# Mutating a minibinder against a bacterial beta/gamma crystallin 'Greek key' domain-containing protein

Target sequence: MRRIIYLLLVVAMMTTTITPASASNVHVVGGGNGTCTYDGYHDYFSDVVFASTQVNSGPCSTVKVEAKIKVNGSWTIRSWYGYSGYVERSWGYDDFNWTRHTVWGGPSPAVWKIY

Starting binder sequence: EPELSDELKKKIIKALENSERARKDPEGISKEEAKKMNKFFANVMDELEEEAPGSKLADEMREVQRQFRPIIKAIKSR

Co-folded model of the target and the binder:
């Protein structure tokens, strides 16, 4: 734990000059369900998908983010819930298909995919 | 402080050291190394979230991952 705490502090204090990131596989698709507005987000590169589901306005709180990925030769769906209008996760993959995003709290669940 | 296996602690240390190296010397990291580092960090995060969900450590590591991402993108794009 001492080494971990030290490294967290070192990394947090570092200022770097880096080449600006070039275009990547960033996709944002949002909407509204009459009660809330929200965005689904993913970015994938170098065998990792990073994805989130975020409520931007309204009282919705339960959200989910999912990824359809190939792991060890098999396609599977990984998922995680958030309960404060936000969830994010990353998953390593051998291949990537889509993310799926869900927001509860409107007249019906909003569910959509981003490829 | 969450109870973590010694194996997971070593993986966390390696992930943080990779992030430090990427911040200090991105030019010294090949595209293939960057890919391996990215996937390794994601795997470490997966294990940490399973063992200590919602912990302060998991939140801090996620933030390091967010800062690490653009460096990996820059290396891949070279």
């Amino acid at each position: 734990m001492r080494r971990i705490i030290y490294l967290l502090l070192v990394v947090a204090m570092m200022t770097t000059t880096i080449t600006p990131a070039s275009a990547s596989n960033v996709h944002v698709v949002g909407g509204g369900n009459g009660t809330c507005t929200y965005d689904g987000y993913h970015d994938y590169f170098s065998d990792v998908v990073f994805a989130s589901t975020q409520v931007n306005s309204g009282p919705c709180s339960t959200v989910k983010v999912e990824a359809k990925i190939k792991v060890n030769g098999s396609w599977t769906i990984r998922s995680w819930y958030g309960y404060s209008g936000y969830v994010e996760r990353s998953w390593g993959y051998d291949d990537f298909n889509w993310t799926r995003h869900t927001v509860w709290g409107g007249p019906s669940p909003a569910v959509w995919k981003i490829y | 402080e969450p109870e973590l296996s010694d194996e997971l602690k070593k993986k966390i240390i390696k992930a943080l050291e990779n992030s430090e190296r990427a911040r200090k010397d991105p030019e010294g990291i090949s595209k293939e190394e960057a890919k391996k580092m990215n996937k390794f960090f994601a795997n470490v995060m997966d294990e940490l979230e399973e063992e200590a969900p919602g912990s302060k450590l998991a939140d801090e590591m996620r933030e390091v991952q967010r800062q690490f991402r653009p460096i990996i993108k820059a290396i891949k794009s070279r």

All structures and changes in binding described here were predicted computationally, not measured in the laboratory.

1. The first design combined the binder mutations D46E and R69K. D46, in helix 2, only grazed target W91, while R69, in helix 3, hydrogen-bonded to target Y41, formed a salt bridge with D43 and lay against F45 and F50. Predicted binding was much stronger, and this design became the parent. K69 kept all of arginine's partners, E46 rested on target W91 and formed a salt bridge with R78, and binder A42 also gained contact with W91. Glutamate's extra methylene probably supplied useful reach, although neither mutation was tested alone.

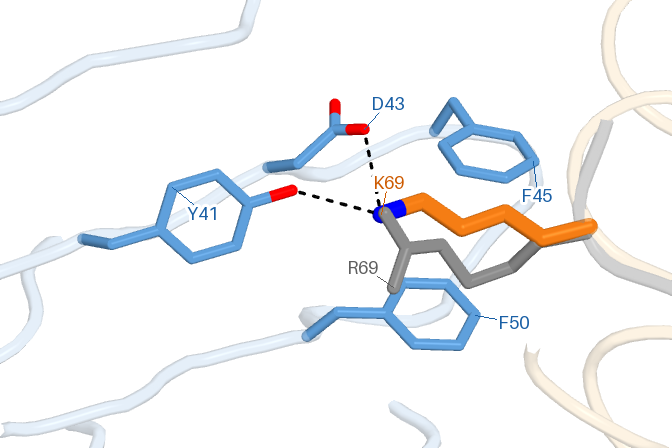
R69K beside target Y41, D43, F45 and F50, with the old side chain in gray, the new one in orange and target residues in blue. Throughout, dashed lines are the polar contacts of just the one model drawn; the text follows the consensus of the predictions, so the two can differ.

2. K76H replaced a helix 3 lysine that leaned on target F45. The modelled interface improved, and the mutation was carried forward. H76 stayed against F45 and added a hydrogen bond to target S46, while the binder lost contacts from E20 and K24 and a salt bridge from K35. A ring with polar nitrogens plausibly suited a site where an aromatic residue adjoins a hydroxyl group.

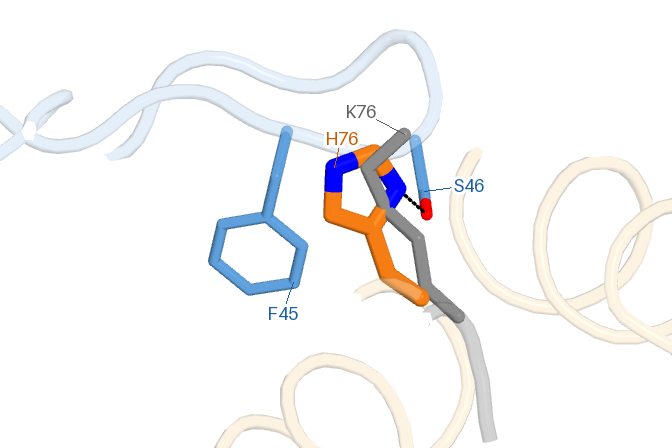
K76H with target F45 and S46.

3. N38T and E46R were made together in helix 2. N38 had hydrogen-bonded to the backbone of target F45 and S46 and touched V48, while E46 had contacted target R78 and W91. The result was a large predicted loss, and the parent was kept. The variant could not be placed reliably on the target. Arginine may have been repelled by R78, or threonine may have failed to reach the backbone, but the effects could not be separated.

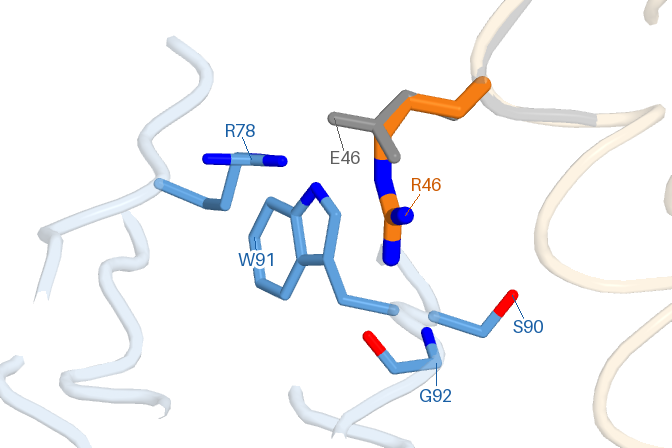
E46R overlaid on the parent's pose, with target R78, S90, W91 and G92.

4. The next design paired E17Q with A42I. E17, in helix 1, formed a salt bridge with target R3 and touched L7, and A42, in helix 2, sat against target V48 and W91. This design was expected to be a much weaker binder and was set aside. No dependable binding arrangement emerged. Isoleucine may have crowded a space that fitted alanine, though the lost charge at position 17 could also have mattered.

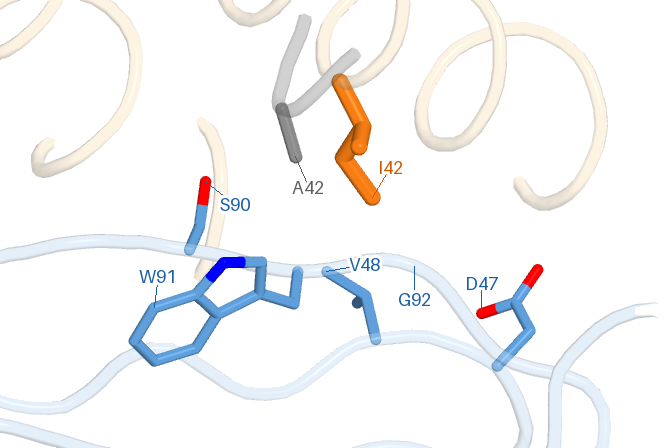
A42I with target D47, V48, S90, W91 and G92.

5. Q65H changed a helix 3 glutamine that touched target F50 and hydrogen-bonded to S90. The modelled interface deteriorated sharply, so glutamine stayed. Histidine nevertheless preserved both interactions, and binder K24 regained contact with target M14. The contacts did not explain the loss.

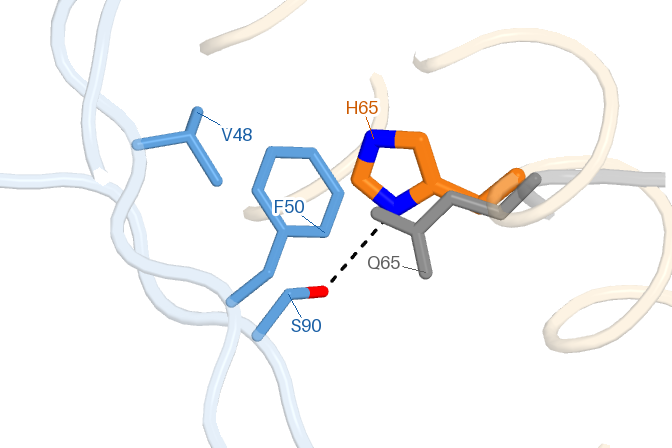
Q65H with target V48, F50 and S90.

6. I71P and K73L both altered helix 3, where I71 touched target I18, and K73 lay on target F45 and formed a salt bridge with D43. Predicted binding was far weaker, and neither mutation was kept. The binder's position became uncertain. Proline tends to disrupt helices and leucine cannot form a salt bridge, so either or both could have been responsible.

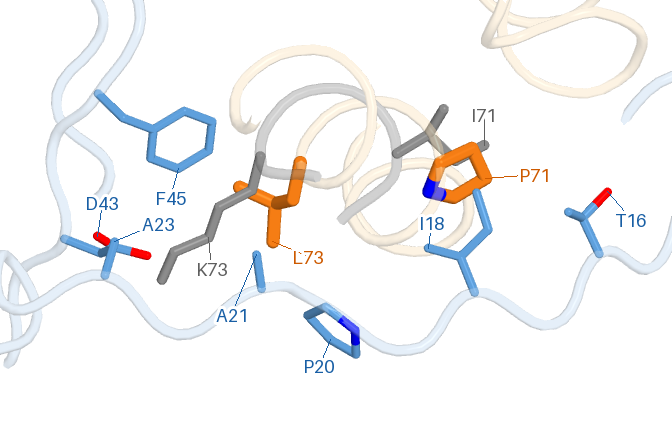
K73L and I71P overlaid on the parent's pose, with target T16, I18, P20, A21, A23, D43 and F45.

7. K39L replaced a helix 2 lysine that contacted target D47, G92 and Y93, hydrogen-bonded to the Y93 backbone and formed a salt bridge with D94. A predicted loss followed, and the parent was retained. Leucine touched only G92. Binder K35 and R66 gained interactions, but R23, A42 and E46 lost some. The likely cause was removal of the charged amino group that had secured both Y93 and D94.

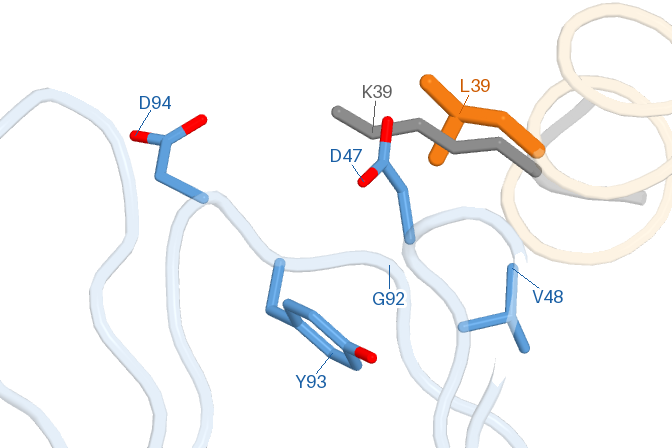
K39L with target D47, V48, G92, Y93 and D94.

8. I71T put a smaller, polar residue in place of the helix 3 isoleucine that touched target I18. Predicted binding was essentially unchanged, and the mutation was not adopted. T71 made no lasting contact with the target, while binder E20 regained contact with target V10. The I18 contact therefore seemed dispensable.

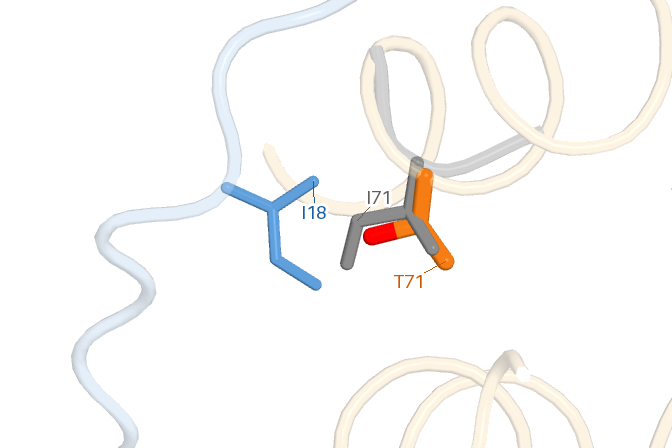
I71T with target I18.

9. E46H exchanged the helix 2 glutamate that paired with target R78 and rested on W91. This brought a large predicted loss, so E46 remained. The prediction settled on no clear complex. Histidine, like the arginine in design 3, offered R78 no negative charge. Since the original aspartate had formed no salt bridge, the site appeared to need both charge and length.

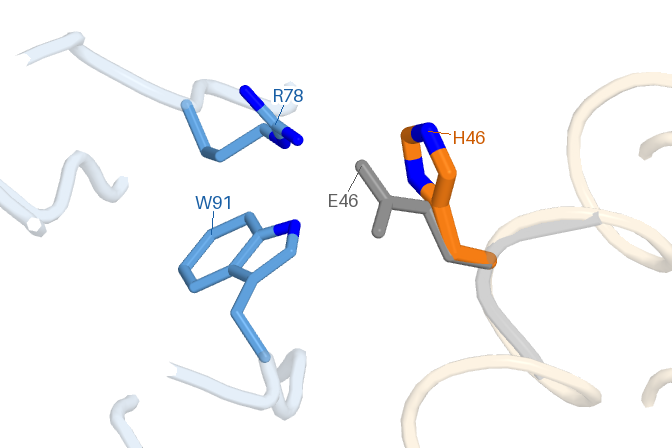
E46H overlaid on the parent's pose, with target R78 and W91.

10. P53Q altered a binder loop proline that only brushed target W80. The design was expected to be a far weaker binder and was dropped. Its placement was unreliable, and so slight a contact hardly explained the result. Proline's restricted backbone may have helped set the turn between helices 2 and 3.

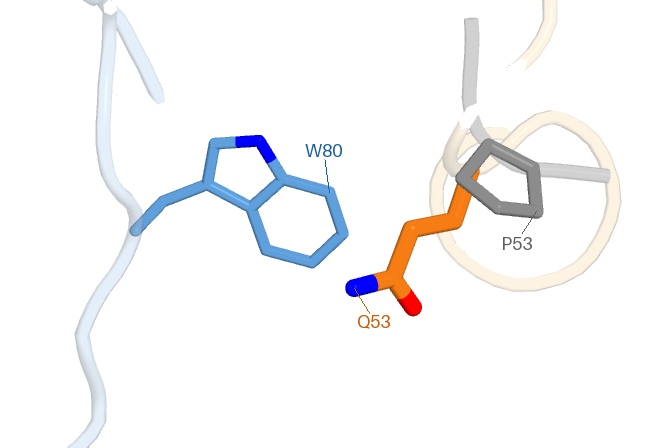
P53Q overlaid on the parent's pose, with target W80.

11. I12Y introduced a larger, aromatic side chain into helix 1, where isoleucine had rested on target I4. There was a predicted gain, and this design became the parent. Y12 had no persistent target contact, and binder K9 and I13 also lost contacts with the target's N-terminal residues. These interactions were apparently unnecessary, but their loss did not account for the gain.

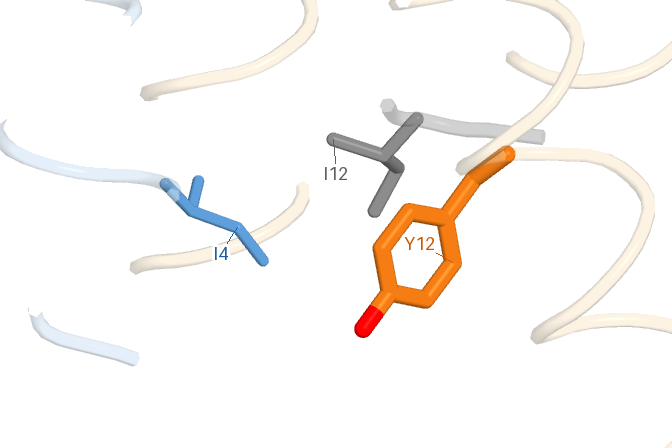
I12Y with target I4.

12. Q67H changed a helix 3 residue with no consistent partner on the target. The modelled interface neither improved nor deteriorated appreciably, and the parent stood. H67 reached target A12, but touching this small side chain seemed to add little.

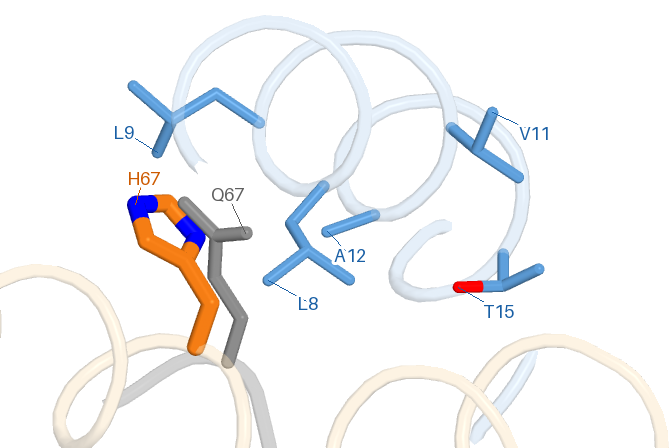
Q67H with target L8, L9, V11, A12 and T15.

13. A74I enlarged another helix 3 residue that lacked a regular target contact. Predicted binding stayed about level, so alanine was kept. Isoleucine merely skimmed target I18, probably burying too little surface to matter.

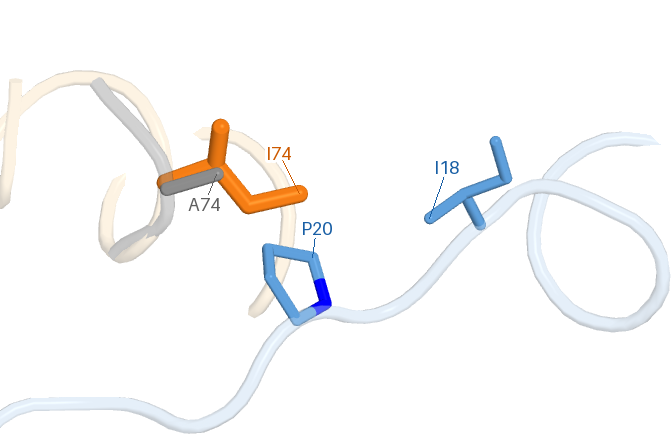
A74I with target I18 and P20.

14. K35H replaced the helix 2 lysine lying along target loop residues S46 and D47. Predicted binding became much weaker, and the mutation was discarded. H35 held no stable contact, and the binder adopted a different pose. A long, flexible, positive side chain may have helped position the helix beside the acidic D47.

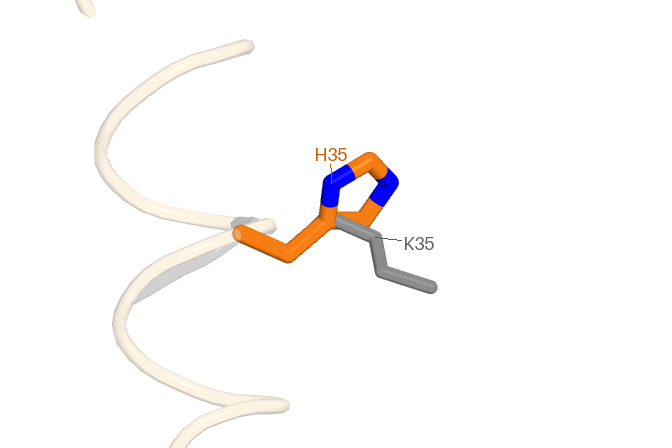
K35H with the parent overlaid on the variant's pose, and no target residue near enough to draw.

15. I72M substituted methionine for a helix 3 isoleucine that sat against target F45. There was no clear predicted gain or loss, and the parent was unchanged. Methionine made only glancing contact with F45, while binder K35 regained a salt bridge with target D47. The two changes may have offset each other.

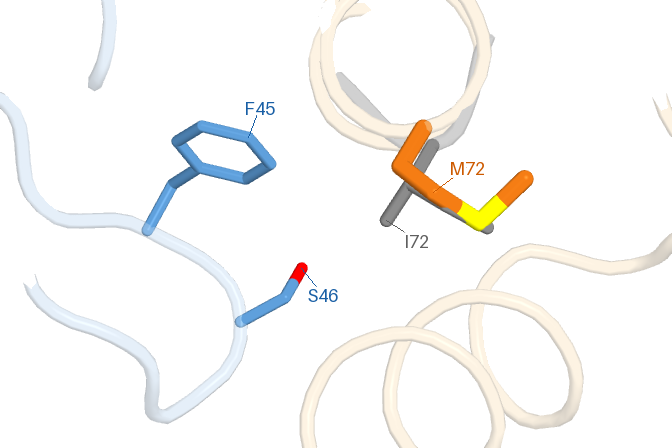
I72M with target F45 and S46.

16. E49K was combined with R66F. E49, in helix 2, touched target W80 and formed a salt bridge with R89, while R66, in helix 3, paired with target E88. The modelled interface deteriorated severely, and both mutations were rejected. No trustworthy pose was found. Neither replacement could preserve its salt bridge, and lysine may have been repelled by R89, but their separate effects remained unknown.

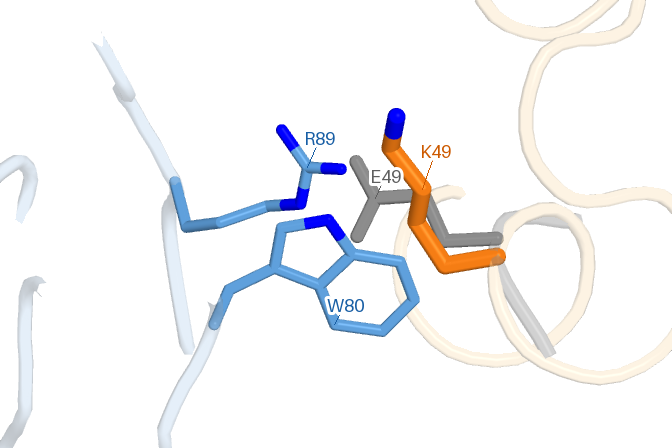
E49K overlaid on the parent's pose, with target W80 and R89.

The best design overall was design 11, which carried I12Y, D46E, R69K and K76H. Its interface was predicted with confidence, and it was expected to be a much stronger binder than the starting design.

Final binder sequence: EPELSDELKKKYIKALENSERARKDPEGISKEEAKKMNKFFANVMEELEEEAPGSKLADEMREVQRQFKPIIKAIHSR

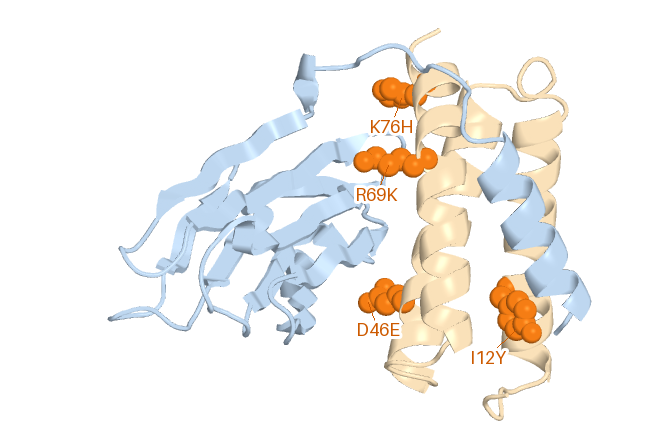
The whole final complex, with the target in pale blue, the binder in pale orange and side chains that differ from the start as orange spheres.

The predictions favored a binder that set helices 2 and 3 against the target's strands and adjoining loops, with little apparent need for helix 1 contacts. On helix 2, they favored glutamates at 46 and 49 to meet target R78 and R89, and lysines at 35 and 39 beside target D47 and D94. Binder N38 supplied hydrogen bonds to the target backbone, and the small A42 fitted against target V48 and W91. Positions 38, 42 and 49, however, were changed only in double mutants.

On helix 3, the favored side chains combined nonpolar contact with a polar partner. Binder K69 and K73 covered target F45 while pairing with D43, H76 joined target F45 and S46, and Q65 joined target F50 and S90. Binder R66 complemented target E88, and position 72 accepted isoleucine or methionine near F45.

The predictions argued against removing or reversing the complementary charges, placing histidine at binder positions 35, 46 or 65, or exchanging the loop proline at 53 for glutamine. Less certainly, they disfavored bulk at 42 and proline within helix 3. Gaining or losing peripheral contacts at 67, 71 and 74 made little predicted difference.